# Fitting an Antibody to an Acidic Helical Surface

A surface rich in carboxylates poses a chemical problem. Any binder that covers these groups displaces their water and must offer hydrogen bonds or opposite charges in return, while also fitting the nonpolar side chains between them. The target here, a MafI family immunity protein from Pseudomonadota, presents such a site, built mostly from helices.

Target sequence: MFANRIREFGKAFEGRLEPFLLEGALDYINFNEEPLAFEILCEHICEYDVQLSQTEYDEAIALAKHMGLDVLDVPYKHLTSLIV

Starting antibody Fv: VH: EVQLVQSGAEVKKPGSSVKVSCKASGYTYHGEGMHWVRQAPGQGLEWIGEIYPSGRFGNYNQKFKDRATLTVDKSTSTAYMELSSLRSEDTAVYYCARLVLDLEQRTVNVIWGQGTLVTVSS VL: DIQMTQSPSSVSASVGDRVTITCKASQGISSLRAWYQQKPGKSPKLLIFAPYKLQSGVPSRFSDSGSGTDFTLTISSLQPEDFATYFCQQKYSSLYTFGGGTKVEIK

The prefixes H: and L: mark the binder's heavy and light chains, and residues without a prefix belong to the target. Numbering runs sequentially along each chain. All structures are predictions, and every statement about binding comes from evaluating their interfaces by computation rather than from measurement. Each trial is compared with the template, the best design up to that point.

## The heavy-chain loops and CDR-L3

Trial 1 puts aspartate in place of L:Tyr92, and computed binding goes down. The tyrosine only grazes Glu39, but a carboxylate here could repel that residue. The variant has no reliable pose in which to check this idea.

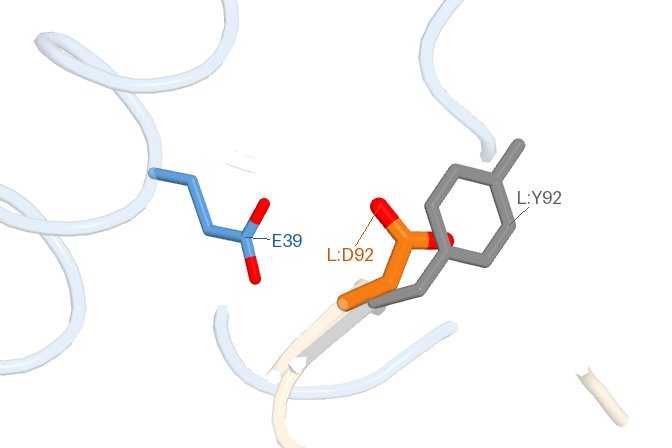
Aspartate in place of L:Tyr92 is overlaid on the template's pose near Glu39, with the old side chain gray, the new one orange and the target blue. The close-ups each come from a single predicted structure, whose polar contacts are dashed; the description keeps to bonds found in a majority of the models.

With isoleucine in place of H:Tyr52 and valine in place of H:Arg106, trial 2 is predicted to bind more weakly. In the template, the tyrosine rests against Cys46 and Glu47, while the arginine lies on Phe20 and forms a salt bridge with Glu23. Smaller aliphatic groups probably cannot fill these roles, though the new pose is uncertain and the two effects cannot be separated.

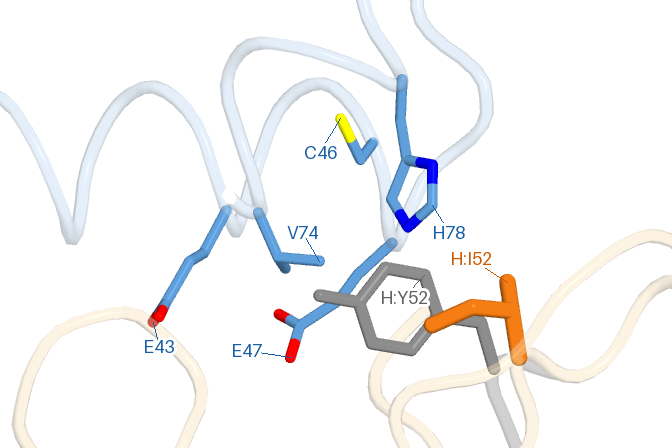
Isoleucine in place of H:Tyr52 is overlaid on the template's pose near Cys46, Glu47 and His78.

In trial 3, isoleucine in place of L:Ser94 lowers computed binding. The serine touches Val74 and hydrogen-bonds to Glu43 and, through its backbone, to Glu39. The variant cannot be placed with confidence, but a hydrocarbon branch seems a poor substitute for a hydroxyl beside these acids.

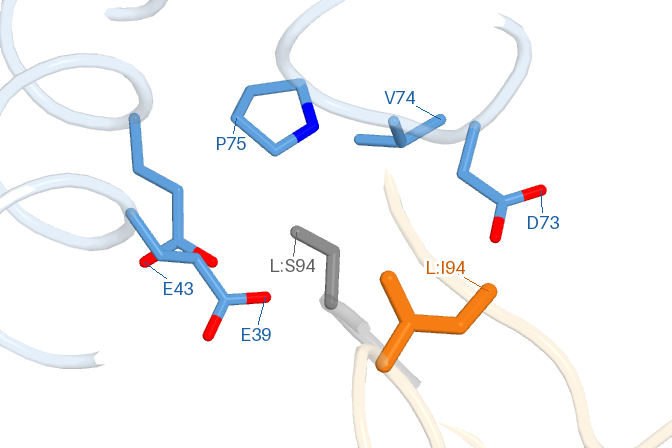
Isoleucine in place of L:Ser94 appears with Glu39, Glu43 and Val74.

Trial 4, with lysine in place of H:Leu103, leaves computed binding about the same and is not carried forward. The leucine contacts Glu18 and Phe20, whereas the lysine meets Phe31 in a different pose. The two arrangements appear to be of similar value.

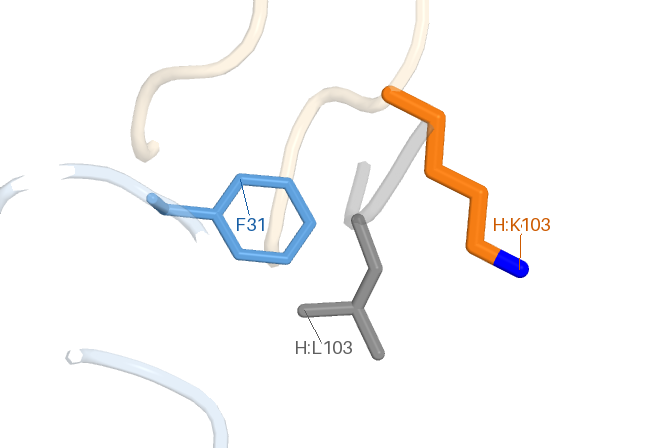
Lysine in place of H:Leu103 appears near Phe31, with the template overlaid on the new pose.

Tyrosine in place of H:Arg56 brings computed binding down in trial 5. The arginine pairs with Asp49 and hydrogen-bonds to the backbone of Ser81. No dependable pose emerges for the variant, but the loss of positive charge is a plausible cause.

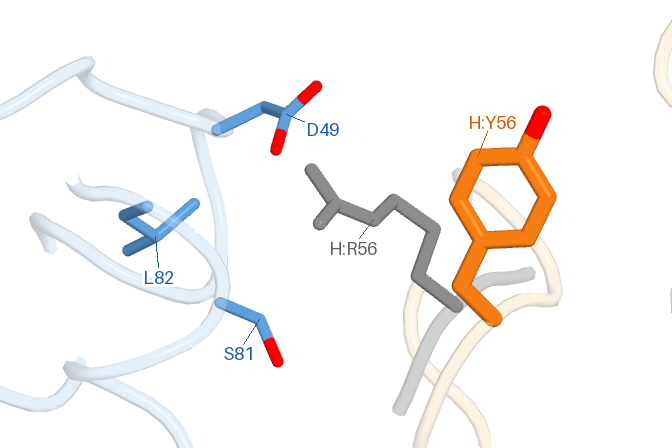
Tyrosine in place of H:Arg56 is overlaid on the template's pose near Asp49, Ser81 and Leu82.

Trial 6 combines aspartate in place of H:Tyr52 with threonine in place of L:Ser93 and is predicted to bind more weakly. The serine only brushes Glu39, Asp73 and Val74, while the tyrosine covers Cys46 and Glu47. Exchanging that ring for an acid next to Glu47 is the likelier problem, although the paired replacements and an uncertain pose leave this open.

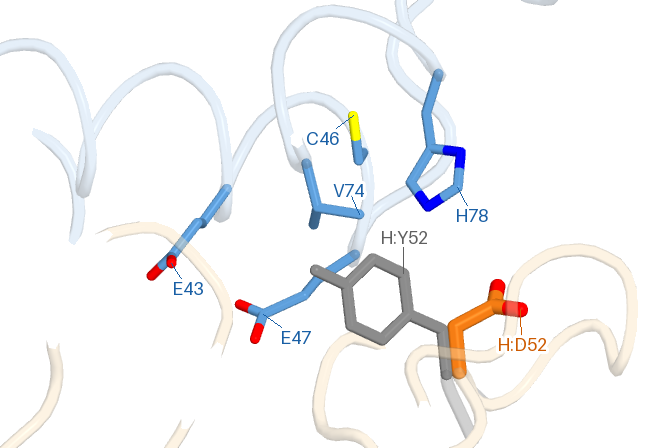
Aspartate in place of H:Tyr52 is overlaid on the template's pose near Glu43, Cys46 and Glu47.

## The light chain from Asp73 to Glu33

Trial 7 puts arginine in place of L:Leu95, and computed binding goes up sharply. Leucine has no persistent contact with the target, but the longer, positively charged arginine reaches Asp73 and forms a salt bridge. This apparently outweighs the loss of packing between H:Leu101 and Leu21. The variant becomes the template.

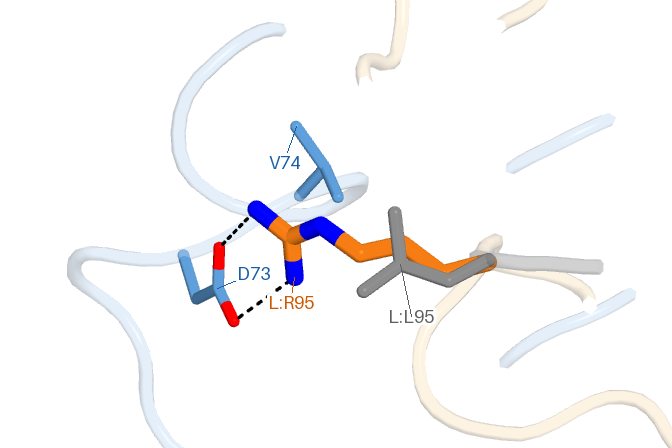
Arginine in place of L:Leu95 appears with Asp73 and Val74.

Trial 8 has valine in place of L:Phe49, threonine in place of L:Tyr92 and leucine in place of L:Arg95, and computed binding goes down. None of the new side chains steadily engages the target. The Asp73 salt bridge disappears, along with the framework phenylalanine's faint contact with Tyr28 and the packing of H:Arg106 against Phe20. Given trial 7, the missing salt bridge probably contributes.

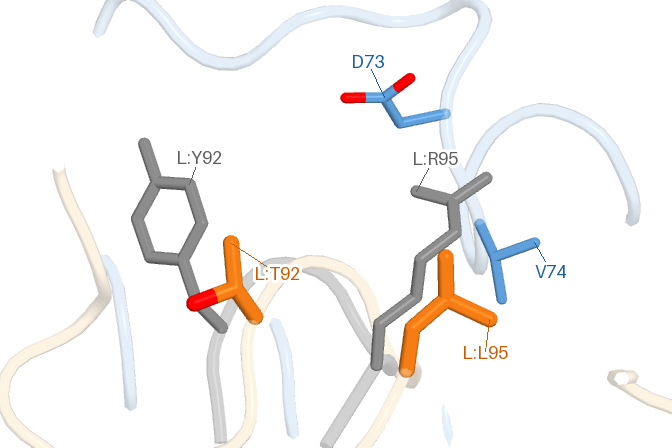
Leucine in place of L:Arg95 and threonine in place of L:Tyr92 appear with Asp73 and Val74.

With aspartate in place of L:Ser31, trial 9 is predicted to bind far more weakly. The serine hydrogen-bonds to Glu33 through both backbone and side chain, whereas aspartate keeps no lasting contact, probably because the acids repel. The pose shifts, and H:Asn59 loses its hydrogen bond to His78. Although H:Glu32 moves away from the like charge of Glu47, that relief is evidently insufficient.

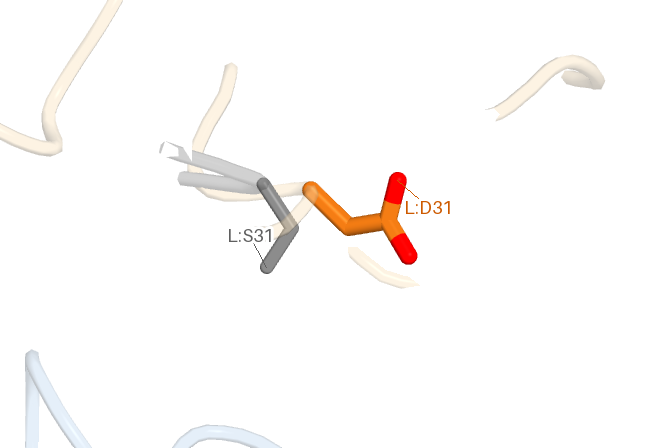
Aspartate in place of L:Ser31 is shown with the template overlaid on the new pose.

Trial 10 pairs asparagine in place of L:Tyr92 with arginine in place of L:Ser94, and computed binding goes down steeply. In a different pose, the asparagine skims Gly68 and Leu69, while the arginine touches Pro75 and forms salt bridges with Glu39 and Glu43. These attractive contacts do not explain the result. Perhaps arginine is too large for the arrangement that serine supports, but this trial does not isolate it.

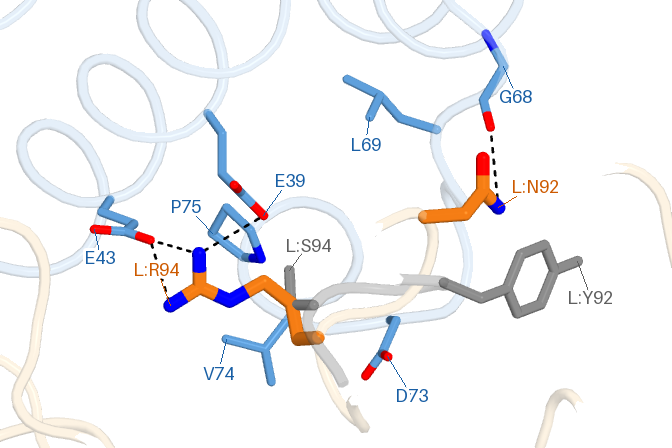
Arginine in place of L:Ser94 and asparagine in place of L:Tyr92 appear with Glu39, Glu43 and Leu69, with the template overlaid on the new pose.

## Around Glu47 and Val74

Trial 11 has isoleucine in place of H:His30, arginine in place of H:Pro53 and glycine in place of L:Ser93, and it is predicted to bind more tightly. Position H:30 trades contact with Tyr48 for Glu18 and Leu21. Where proline scarcely reaches Glu47, arginine lies along Glu47 and Tyr48, and the backbones of H:Arg53 and H:Gly33 now hydrogen-bond to Glu47. L:Gly93 takes over the backbone bond to Glu39 from L:Ser94. Proline lacks an amide hydrogen, so supplying one near an acid may help, but the credit belongs to the set. All three replacements enter the template.

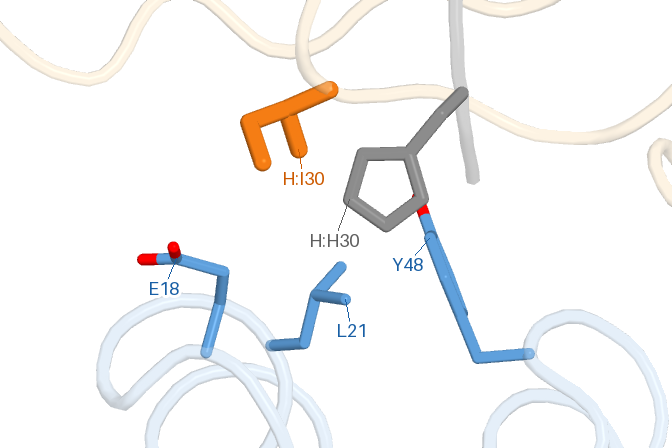
Isoleucine in place of H:His30 appears with Glu18, Leu21 and Tyr48, with the previous template overlaid on the new pose.

In trial 12, aspartate in place of H:Asn59 sends computed binding far down. Contact with Val74 survives, but the hydrogen bond to His78 is lost and the new carboxylate sits near Asp73. The pose shifts, separating H:Gly33 from Glu47 and H:Tyr52 from Cys46, and new contacts elsewhere fail to compensate. Because the two side chains are nearly the same shape, charge and hydrogen bonding are the likely causes.

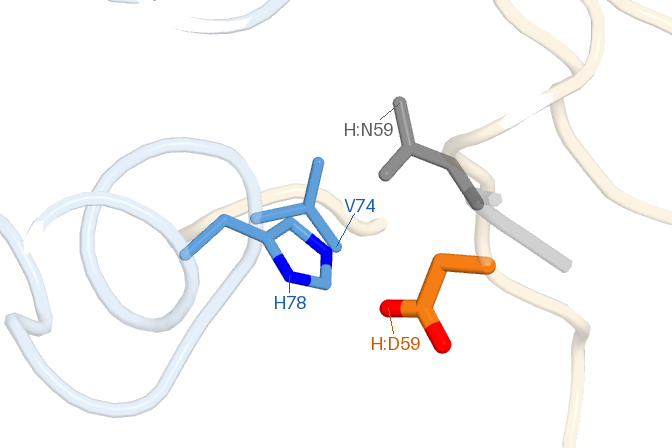
Aspartate in place of H:Asn59 appears with Val74 and His78.

Trial 13, with asparagine in place of H:Ser54 and tryptophan in place of L:Ser94, is predicted to bind much more weakly. The asparagine turns a marginal contact into hydrogen bonds with Asp49 and the Cys46 backbone. The tryptophan bonds to Asp73 and still touches Val74, but the serine's bond to Glu43 is gone, and H:Phe57 leaves Leu82. Bulk at L:94 is again a suspect, though an unproven one.

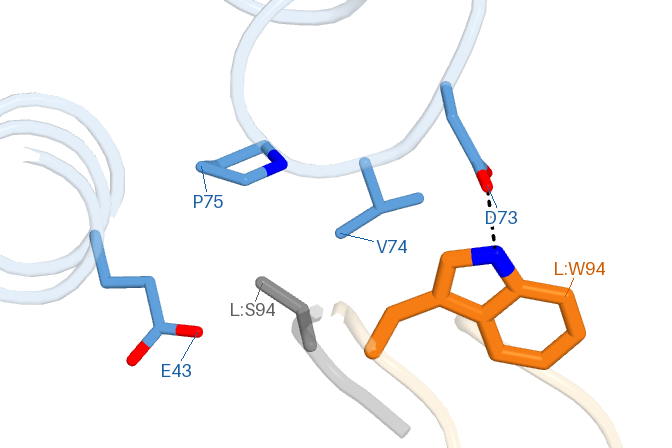
Tryptophan in place of L:Ser94 appears with Glu43, Asp73, Val74 and Pro75.

## The aromatic patch at Tyr28 and Phe31

Trial 14 combines glycine in place of H:Gln105 with leucine in place of L:Tyr52, and computed binding goes up. Leucine contacts both Tyr28 and Phe31, where tyrosine meets only Phe31, and glycine brushes Phe20 and Gly24, where glutamine has no regular partner. L:Ser94 gains contact with Pro75 and a backbone-to-backbone hydrogen bond with Val74, while H:Leu103 and H:Arg106 leave Phe20. A closer light-chain fit may explain the gain, and both replacements join the template.

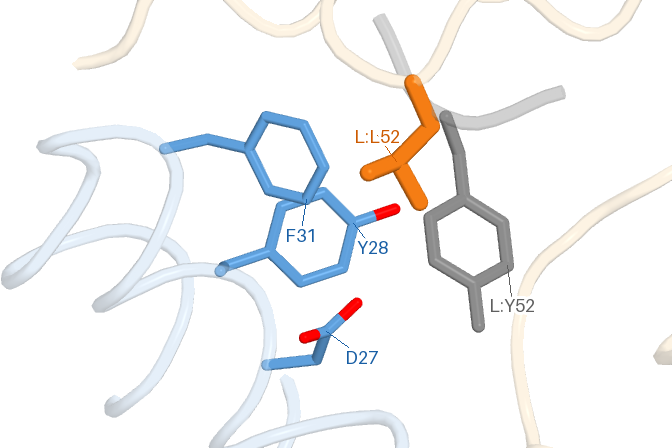
Leucine in place of L:Tyr52 appears with Asp27, Tyr28 and Phe31.

Alanine in place of L:Leu32 and tyrosine in place of L:Phe49 leave computed binding essentially unchanged in trial 15. Alanine touches Leu36 as leucine does, and either ring only skirts Tyr28, suggesting some tolerance here. The template is retained.

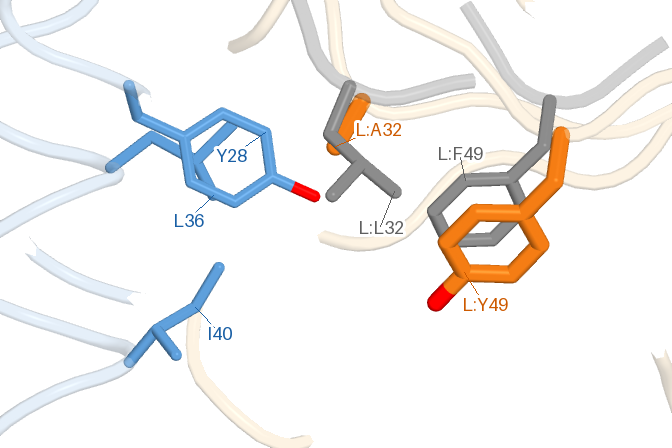
Alanine in place of L:Leu32 and tyrosine in place of L:Phe49 appear with Tyr28, Leu36 and Ile40.

## CDR-H1 and CDR-H2

Trial 16 puts glutamine in place of H:Tyr29, valine in place of H:Gly33 and asparagine in place of H:Gly58, and computed binding goes down sharply. Their own contacts explain little: H:29 stays disengaged, H:33 keeps its backbone bond to Glu47, and H:58 still grazes His78. Among the changes elsewhere, H:Asn59 switches its hydrogen bond from His78 to Lys77, and L:Ser30 leaves Leu36. Replacing the glycines may alter the shapes the loops can adopt.

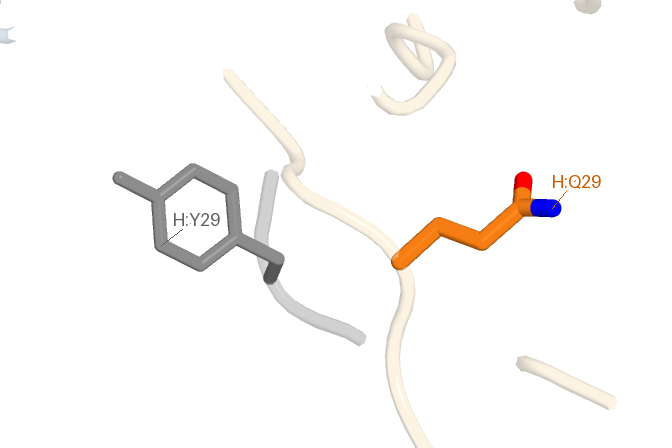
Glutamine in place of H:Tyr29 is shown with the template overlaid on the new pose.

With threonine in place of H:Phe57, trial 17 is predicted to bind far more weakly. The phenyl ring nestles among Cys46, His78, Ser81 and Leu82. Threonine is probably too small and polar to cover this patch, and the variant yields no trustworthy pose.

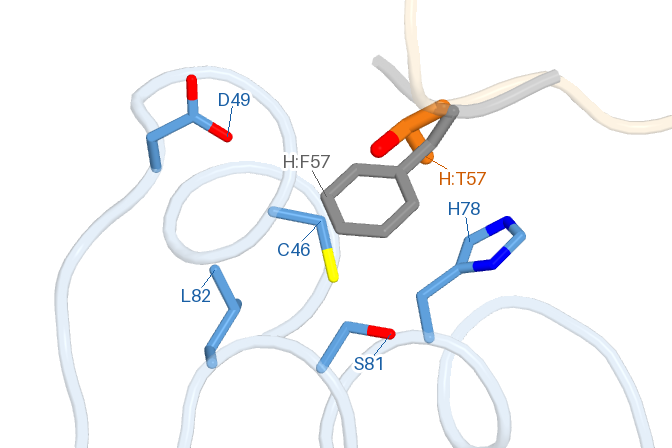
Threonine in place of H:Phe57 is overlaid on the template's pose near Cys46, His78, Ser81 and Leu82.

Trial 18 has histidine in place of both H:Gly33 and H:Phe57, and computed binding goes far down. The pose is again unresolved. Histidine may crowd the site where glycine bonds to Glu47, or its smaller, more polar ring may fit the Cys46 and Leu82 patch poorly.

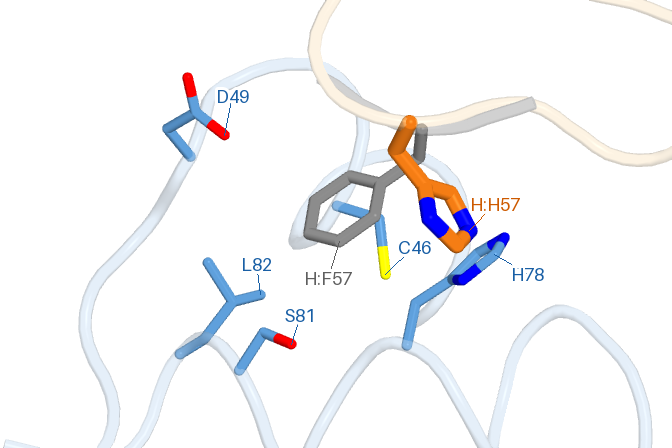
Histidine in place of H:Phe57 is overlaid on the template's pose near Cys46, His78, Ser81 and Leu82.

## The whole interface

The best design is that of trial 14, which also carries the replacements from trials 7 and 11. Its interface is modelled with confidence, and it is predicted to bind far more tightly than the starting Fv.

Final sequence: VH: EVQLVQSGAEVKKPGSSVKVSCKASGYTYIGEGMHWVRQAPGQGLEWIGEIYRSGRFGNYNQKFKDRATLTVDKSTSTAYMELSSLRSEDTAVYYCARLVLDLEGRTVNVIWGQGTLVTVSS VL: DIQMTQSPSSVSASVGDRVTITCKASQGISSLRAWYQQKPGKSPKLLIFAPLKLQSGVPSRFSDSGSGTDFTLTISSLQPEDFATYFCQQKYGSRYTFGGGTKVEIK

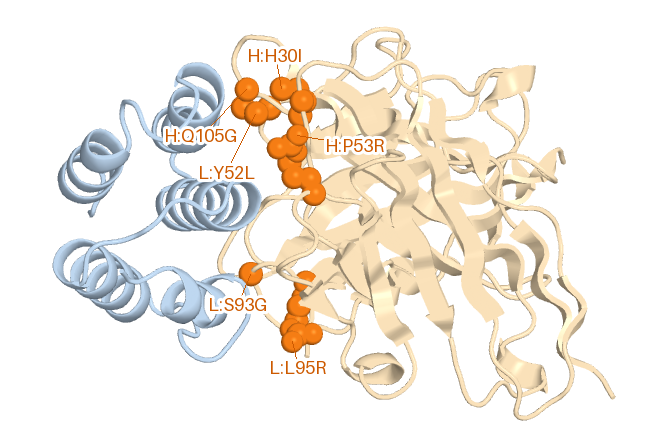
The final complex shows the target in pale blue, the binder in pale orange and the side chains that differ from the start as orange spheres.

The predictions favor positive side chains placed within reach of particular acids. L:Arg95 opposite Asp73 has the clearest support, followed by H:Arg56 opposite Asp49. L:Lys91 also pairs with Glu39 and Glu43, though no trial tests it. For packing, the models favor the nonpolar ring of H:Phe57 and probably the ring of H:Tyr52. For hydrogen bonding, they favor compact, neutral polar groups: L:Ser31 at Glu33, L:Ser94 at Glu43 and H:Asn59 at His78. H:Ile30, H:Arg53 and L:Gly93 are supported only as a set, as are H:Gly105 and L:Leu52.

The predictions disfavor new carboxylates near the target's acids, smaller polar groups at H:57, larger side chains at L:94 and, less certainly, replacing the glycines at H:33 and H:58. On this surface, an added salt bridge is expected to help most when it leaves the surrounding hydrogen bonds and the overall pose intact.